Biochemist: The target is a DUF429 domain-containing protein from Thermodesulfobacteriota, or possibly one domain of it.

Target sequence: MFYFLGIDIAGSKNTWVIALKNEDKILKLCPLLSLETPSFPSYIEDFSLIINFCKKNKVLAVSIDAPLSFSFKDKKGLRISDKALKELLPKKARSWVVSYHTLMAVPIRALLLSEALSPFCGTIIETHPRASFYFCLPENKKELAFIYKKSLPEDEKNFLIEWLKEKFNLSIDFEFNLTEGILDAIMCALACYFYHRMPEKLIFLPGEEALKGFGPFVVISF

Starting minibinder: MHRFAREPRHYRLLVSVMRHAYGAKSDRQAERILERLYRYYKRHRHRHHDYHRRRRAFKRYFRRVLREELGINNDRVDDMVDVLMYLFKRQ

The two are predicted to dock like this:
Amino acid sequence: MFYFLGIDIAGSKNTWVIALKNEDKILKLCPLLSLETPSFPSYIEDFSLIINFCKKNKVLAVSIDAPLSFSFKDKKGLRISDKALKELLPKKARSWVVSYHTLMAVPIRALLLSEALSPFCGTIIETHPRASFYFCLPENKKELAFIYKKSLPEDEKNFLIEWLKEKFNLSIDFEFNLTEGILDAIMCALACYFYHRMPEKLIFLPGEEALKGFGPFVVISF
Amino acid sequence: MHRFAREPRHYRLLVSVMRHAYGAKSDRQAERILERLYRYYKRHRHRHHDYHRRRRAFKRYFRRVLREELGINNDRVDDMVDVLMYLFKRQ
């Protein structure tokens, strides 16, 4: 029995963590590792639940929605991998890929989290869940990738839960309110699951050599 | 800040954020800002038992340093405060 973690890391109040359990040939969504309302502005206290989970369980991979490798060559803070991902996206979606300068504290928090997790888990990878969501949606539903951050009608939430089950062969045995943070974290966790099980389902973005960090940077496309 | 330099990725990222997100005019100014924040943290880390009071005091000083060095009132400091306090504590 192995676990895959997806982390939608943002500010200390908005970090979402999803665990997928892989047992035999079944991939199962676990009940939430809720960090959605941390009581303190200390990032260490936010991370203790994640760290303890990785100590107690066999976590093969963790996937984080934040830059985990860096180059200082571009004065706008865009990496070769960022530019490559922008080129794969339609023009309307290219703004989803932002520089690490715009993200301010987020990449540093993500790097600190990755360093804290690395003794207790397998691979730590970077991903972009919104891009993966866009690439994997059926053509007639691609508009959901443009609206879900603002609002998500109940009918669309129900569609997305069934879509997750069918598209990714994901078992979901409990009811929950599908929010954009949870969806992003699920997409992150799926990215590292496919990294281990079906890497042909991924696009591998070109790497940077400036900082030895974590990676690779991948998105789901099938 | 020299102890910070033993972790060059964190330091280089912080300098880059000070330059390009907060608008420091040079690496030198960015480094000066970080050094002022570090010295304040070291000097005052024992003055409050309560983390919230230490954080609030550090946040006030951070905003003061940004105003003095860069002439800005930036409300986007909360997560940087947490990152900086954590990194400075480890030094």

Structural biologist: All structures and binding effects here are computed, and no binder has been made or tested.

Biochemist: How would mutating binder Met80 to Leu change engagement with the target?

Structural biologist: It is predicted to weaken engagement. From helix 4, methionine touches target Ala105 and Ile108, while leucine keeps only Ala105, probably for lack of reach. Binder Arg76 and Asp79 also lose hydrogen bonds to the target backbone.

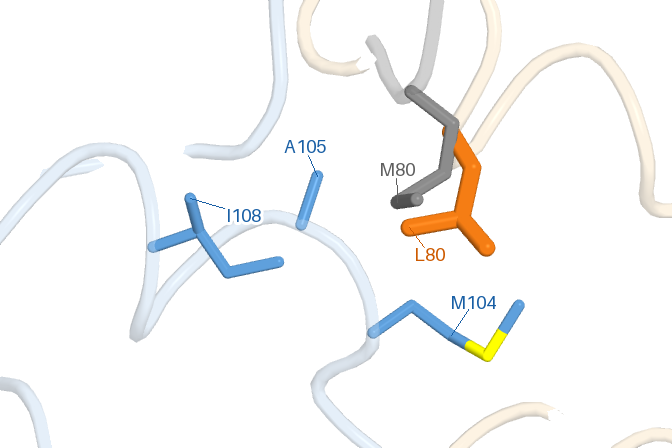
Met80 to Leu near Met104, Ala105 and Ile108, with the old side chain gray, the new one orange and target residues blue. Each close-up shows one of several predicted models, with close polar atoms joined by dashes; the description keeps to bonds found in a majority of the models.

Biochemist: Are Leu14 to Phe and Val83 to Thr together expected to enhance or reduce affinity?

Structural biologist: They are expected to reduce it greatly. In helix 1, Phe14 only grazes target Ile108, which leucine rested against. In helix 4, Thr83 keeps Ile108 but loses target Arg109. A bulky ring or a hydroxyl may suit this hydrophobic patch poorly, but the pair doesn't tell us which matters.

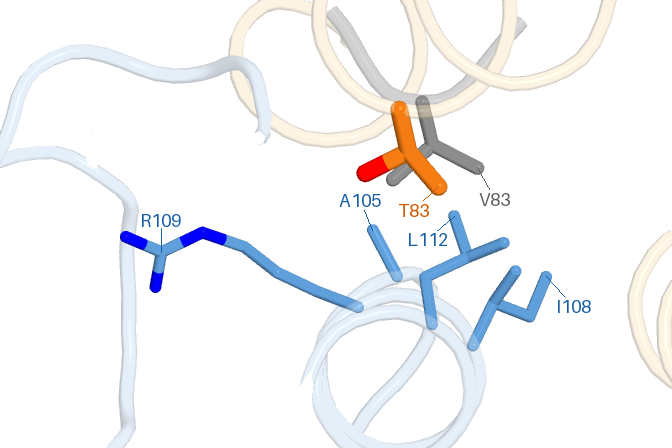
Val83 to Thr near target Ala105, Ile108, Arg109 and Leu112.

Biochemist: Does the His20 to Tyr variant improve binding?

Structural biologist: No, predicted binding is about the same. Both rings lie against target His101 from helix 1. Tyrosine also reaches target Lys75, to no evident benefit.

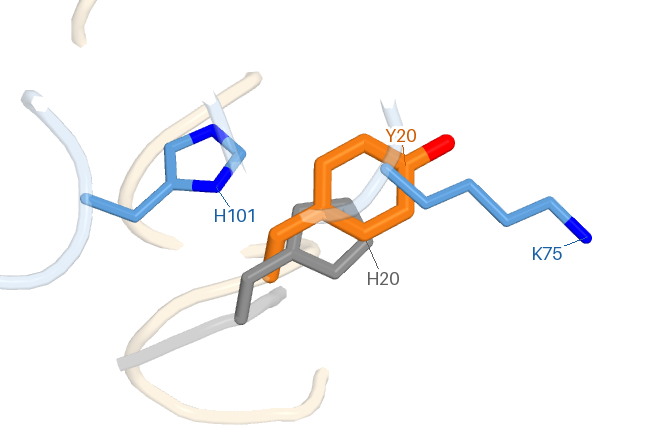
His20 to Tyr beside target Lys75 and His101.

Biochemist: How would Asp82 to Glu with Tyr86 to Pro change engagement?

Structural biologist: Modelled engagement hardly changes. Both sit in helix 4, where either acid at 82 merely brushes the target. Pro86 keeps target Ile44 but loses Leu112, which binder Val83 picks up. That may compensate, though proline usually strains a helix.

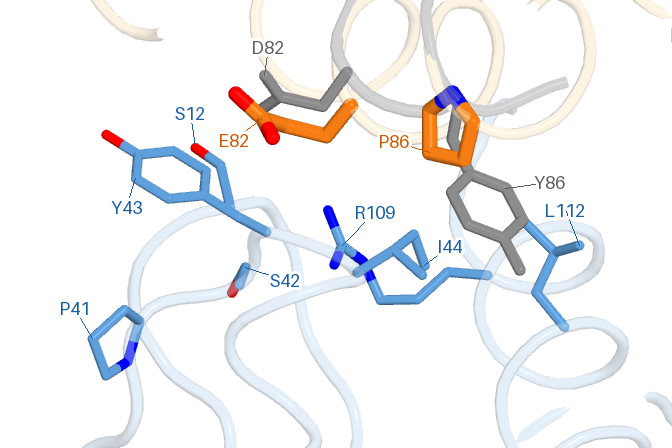
Asp82 to Glu and Tyr86 to Pro near target Ser12, Tyr43, Ile44 and Leu112.

Biochemist: Is Leu13 to Val expected to raise or lower affinity?

Structural biologist: Neither is expected. Although smaller, valine still nestles against target Phe70, Tyr100 and Ile108, apparently preserving the hydrophobic fit of helix 1.

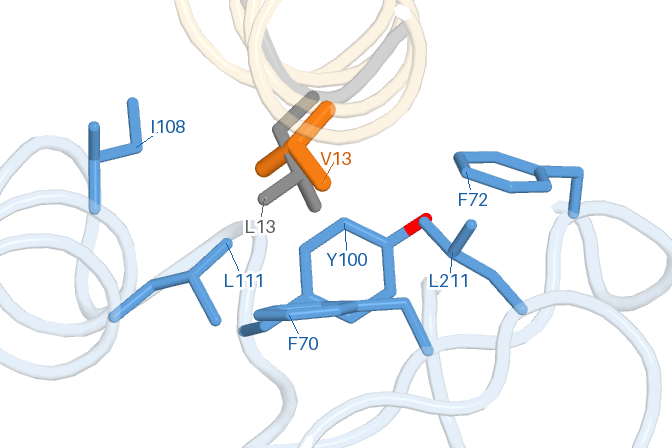
Leu13 to Val among target Phe70, Phe72, Tyr100 and Ile108.

Biochemist: Is Glu7 to Asp an improvement?

Structural biologist: Yes, a predicted improvement, and it becomes the reference. This loop glutamate has no lasting target contact, and aspartate sits near target Glu115, a like charge. Elsewhere, binder Asp82 gains target Tyr43, while binder Ser16 and Arg76 lose interactions. The contacts don't explain the gain.

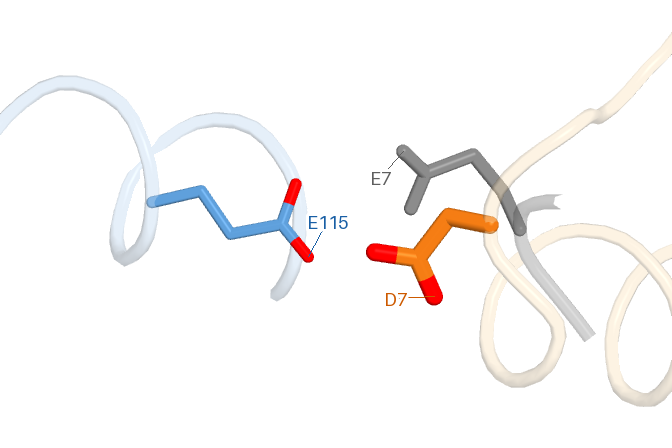
Glu7 to Asp near target Glu115.

Biochemist: What would Tyr51 to Trp do to engagement?

Structural biologist: Predicted engagement stays level. The larger ring on helix 3 settles against target Tyr43, which tyrosine only skims. Binder Leu13 meanwhile loses target Tyr100, perhaps offsetting that.

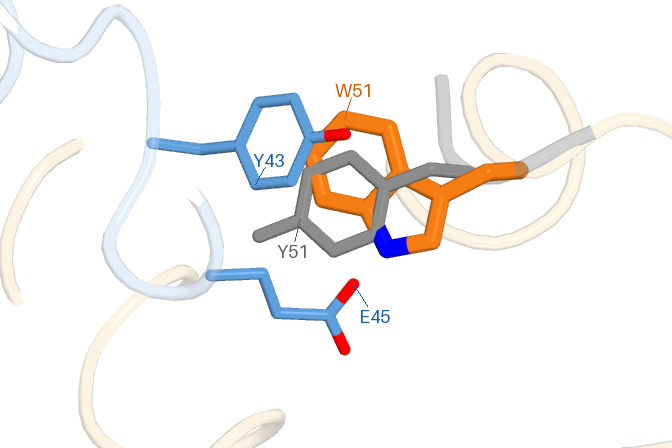
Tyr51 to Trp near target Tyr43 and Glu45.

Biochemist: Should Tyr86 to Leu enhance or reduce affinity?

Structural biologist: It is expected to do neither. Leucine covers target Ile44 and Leu112 as tyrosine does, suggesting that the ring and hydroxyl are dispensable.

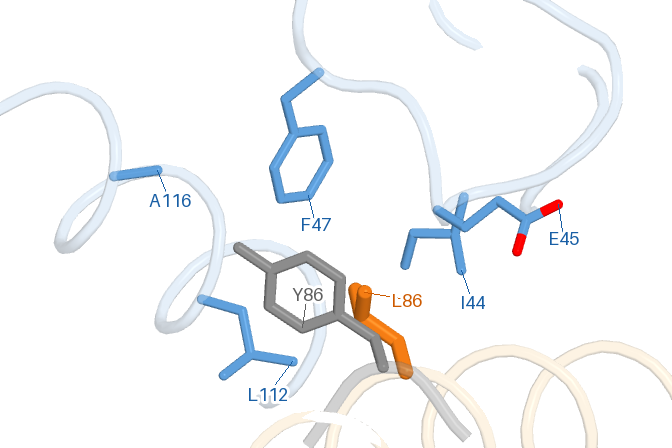
Tyr86 to Leu near target Ile44, Glu45 and Leu112.

Biochemist: Does Ala21 to Ser make a better binder?

Structural biologist: Yes, predicted binding improves, so Ser21 joins Asp7 in the reference. Both small side chains touch target Met104 from helix 1, and the hydroxyl shows no hydrogen bond to the target. Binder Leu13 gains target Leu111, so the helix may sit a little differently.

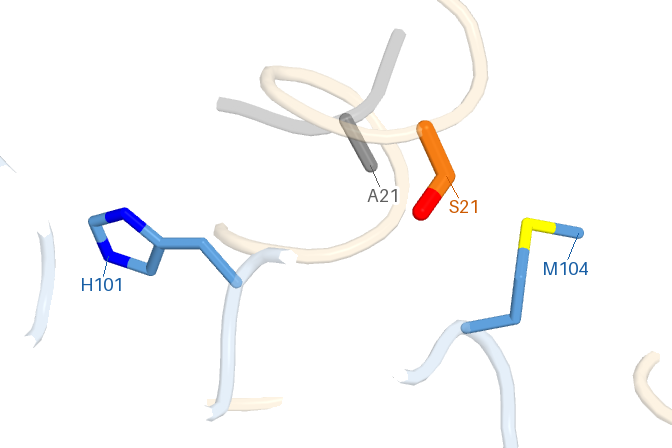
Ala21 to Ser beside target His101 and Met104.

Biochemist: How would Leu13 to Ile with Tyr86 to Phe affect engagement?

Structural biologist: They weaken it in the prediction. Ile13 holds target Phe70 and Ile108 but gives up Tyr100, Pro107 and Leu111. Phe86 keeps target Leu112 and adds Ile44. I suspect position 13, though this trial doesn't isolate it, and valine's tolerance argues against blaming branching near the backbone alone.

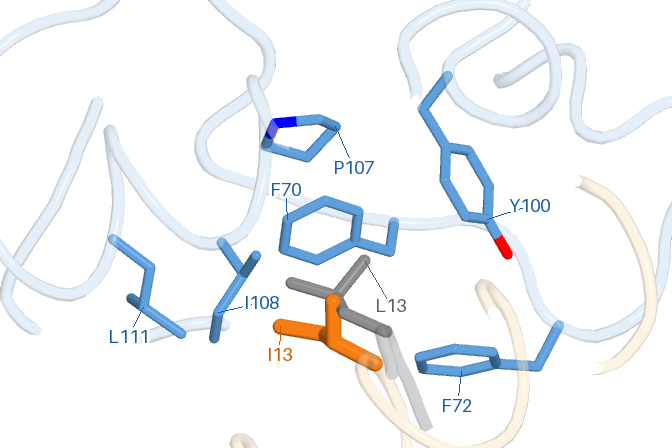
Leu13 to Ile among target Phe70, Tyr100, Pro107, Ile108 and Leu111.

Biochemist: Are Val17 to Thr and Leu87 to Ile expected to raise or lower affinity?

Structural biologist: Neither, by the prediction. In helix 1, threonine only skirts target Met104, as valine does. In helix 4, isoleucine takes over leucine's hydrophobic contact with target Leu112.

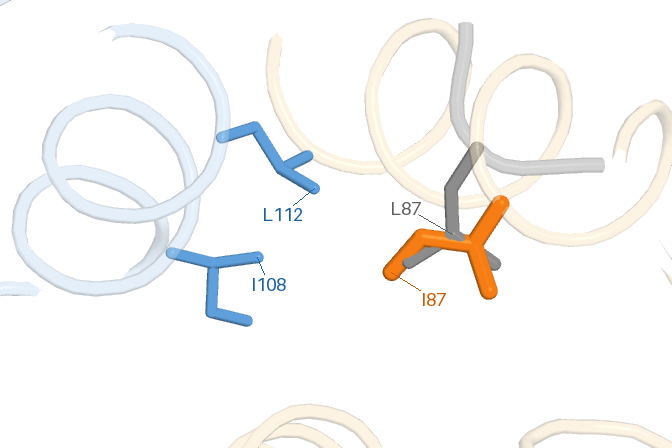
Leu87 to Ile beside target Ile108 and Leu112.

Biochemist: Does Arg9 to Ala with Leu87 to Ile improve binding?

Structural biologist: Yes, a computed improvement, and both mutations enter the reference. In helix 1, Arg9 touches target Leu111 and Leu211 and forms a salt bridge with Glu115. Alanine trades those for target Phe72 and Lys212, and binder Asp7 now pairs with Lys212. Removing the long, positive side chain may let that lysine approach. Ile87 also adds target Ile108, so the credit remains unassigned.

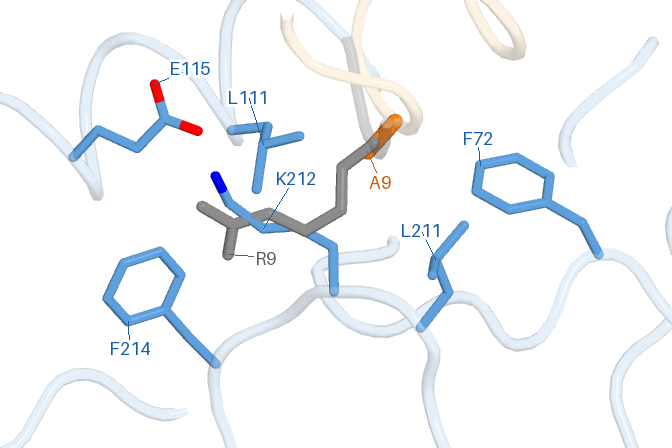
Arg9 to Ala near target Phe72, Glu115, Leu211 and Lys212.

Biochemist: How would Lys89 to Glu alter engagement?

Structural biologist: Predicted engagement is essentially unchanged. Reversing this helix 4 charge breaks a salt bridge with target Glu45 and leaves no stable contact. That bridge seems to contribute little, perhaps because water competes for both charges.

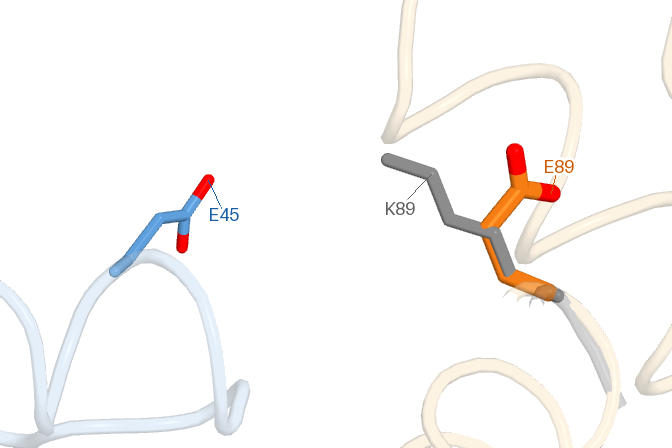
Lys89 to Glu near target Glu45.

Biochemist: Would Arg12 to Tyr be affinity-enhancing or affinity-reducing?

Structural biologist: It is expected to be neither. Both residues lean on target Phe72 from helix 1, and tyrosine adds Leu211. The positive charge appears unnecessary.

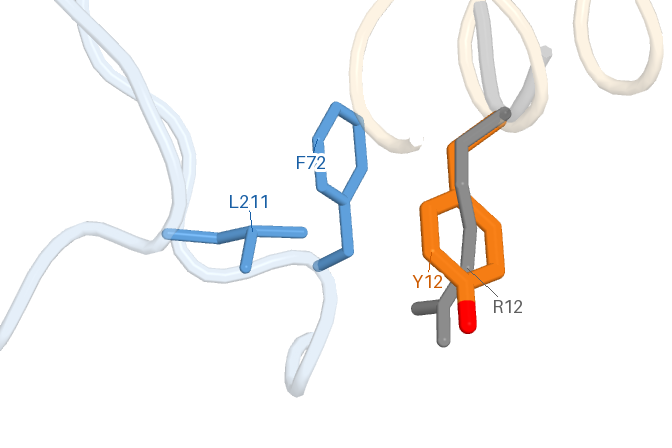
Arg12 to Tyr beside target Phe72 and Leu211.

Biochemist: Is Leu13 to Ile with Ser16 to Leu an improvement?

Structural biologist: No, a predicted regression. In helix 1, Leu16 meets target Phe72 and His101, where serine makes only glancing contacts. But Ile13 again loses target Tyr100 and Pro107, and binder Tyr22 and Val83 lose target Met104 and Arg109, respectively. Isoleucine's shape is the shared suspect in both trials containing it at 13, though it never appears alone.

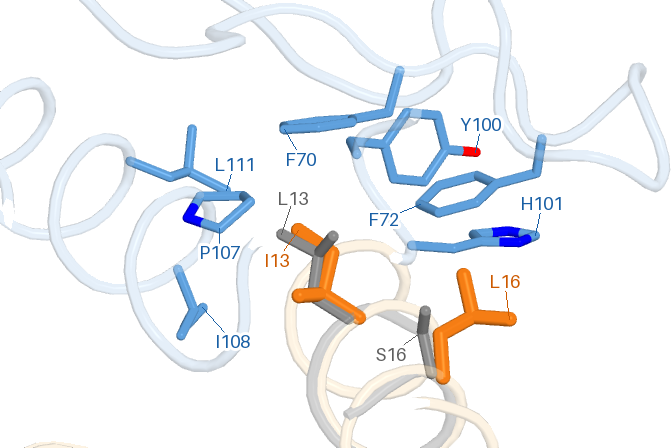
Leu13 to Ile and Ser16 to Leu near target Phe70, Phe72, Tyr100, His101 and Pro107.

Biochemist: What would Arg63 to Leu do to engagement?

Structural biologist: Modelled engagement stays much the same. Neither residue at this helix 3 position makes sustained contact with the target, which probably explains it.

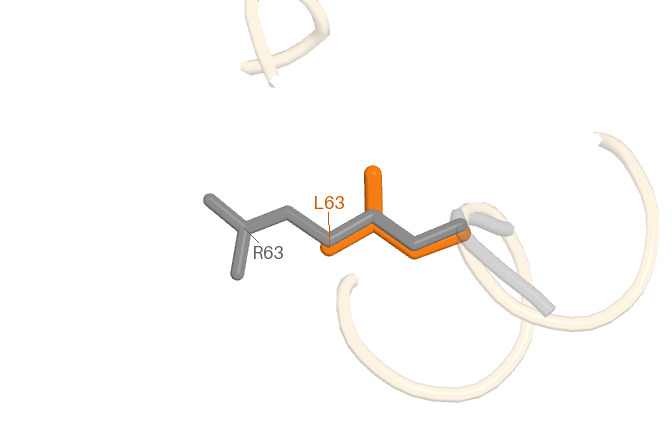
Arg63 to Leu, with no target residue close enough to draw.

Biochemist: Is Tyr86 to Trp expected to strengthen or weaken affinity?

Structural biologist: Neither is expected. Tryptophan retains target Ile44 and Leu112 while losing Glu45. The site seems to accept nonpolar side chains of quite different sizes.

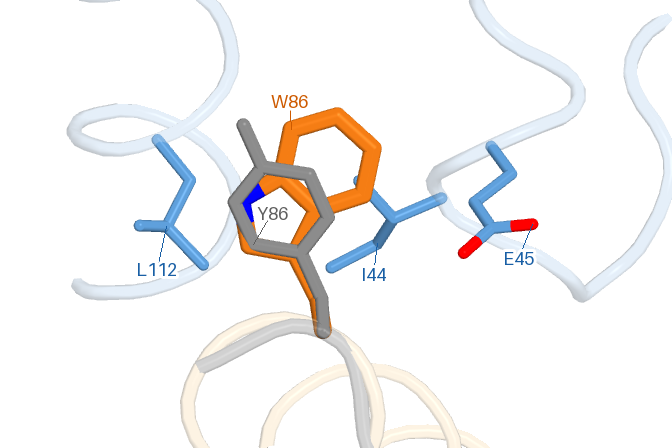
Tyr86 to Trp near target Ile44, Glu45 and Leu112.

Biochemist: Does changing Ile87 back to Leu improve binding?

Structural biologist: No, predicted binding is neither better nor worse, although leucine lies more loosely against target Ile108 and Leu112. Since this variant keeps Ala9, it points to Arg9 to Ala as the source of that pair's gain.

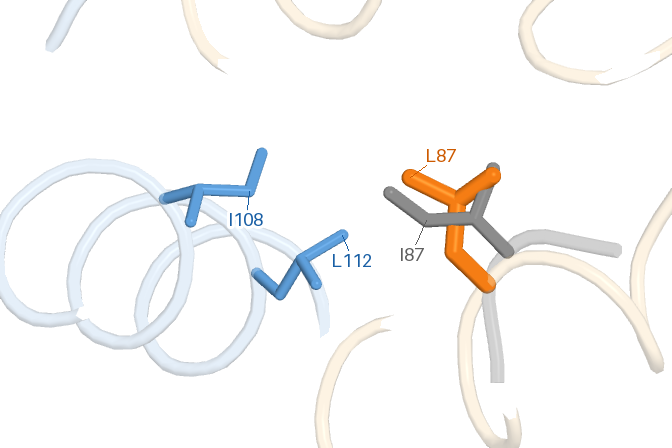
Ile87 to Leu beside target Ile108 and Leu112.

Biochemist: Which design is best overall?

Structural biologist: The reference carrying Glu7 to Asp, Arg9 to Ala, Ala21 to Ser and Leu87 to Ile. It is predicted to bind far better than the start, with a confidently modelled interface.

Final sequence: MHRFARDPAHYRLLVSVMRHSYGAKSDRQAERILERLYRYYKRHRHRHHDYHRRRRAFKRYFRRVLREELGINNDRVDDMVDVLMYIFKRQ

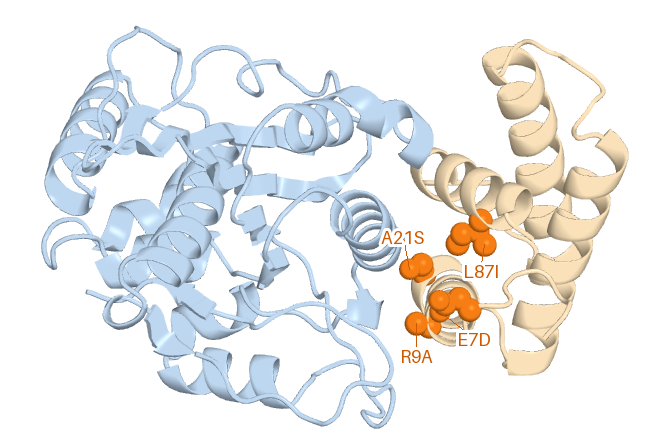
The final complex, with the target pale blue, the binder pale orange and side chains that differ from the start as orange spheres.

Biochemist: What does this target want from a binder?

Structural biologist: The predictions favor hydrophobic side chains from helices 1 and 4 fitted around target Ile108. That means leucine or valine at binder position 13, facing target Phe70 and Tyr100, methionine at 80 against target Ala105, and keeping Leu14 and Val83. Leucine or isoleucine serves at 87, and various nonpolar side chains at 86, beside target Leu112.

Around that core, they favor alanine at binder position 9 with Asp7 paired to target Lys212, and serine at 21 against target Met104. Binder His10 and Asp79 supply hydrogen bonds to target Glu115 and Ser12, though neither is varied.

They disfavor Leu80, Phe14 combined with Thr83, and probably Ile13. Larger rings at 20, 51 or 86 bring no predicted gain, and a salt bridge alone seems a poor reason to keep a residue.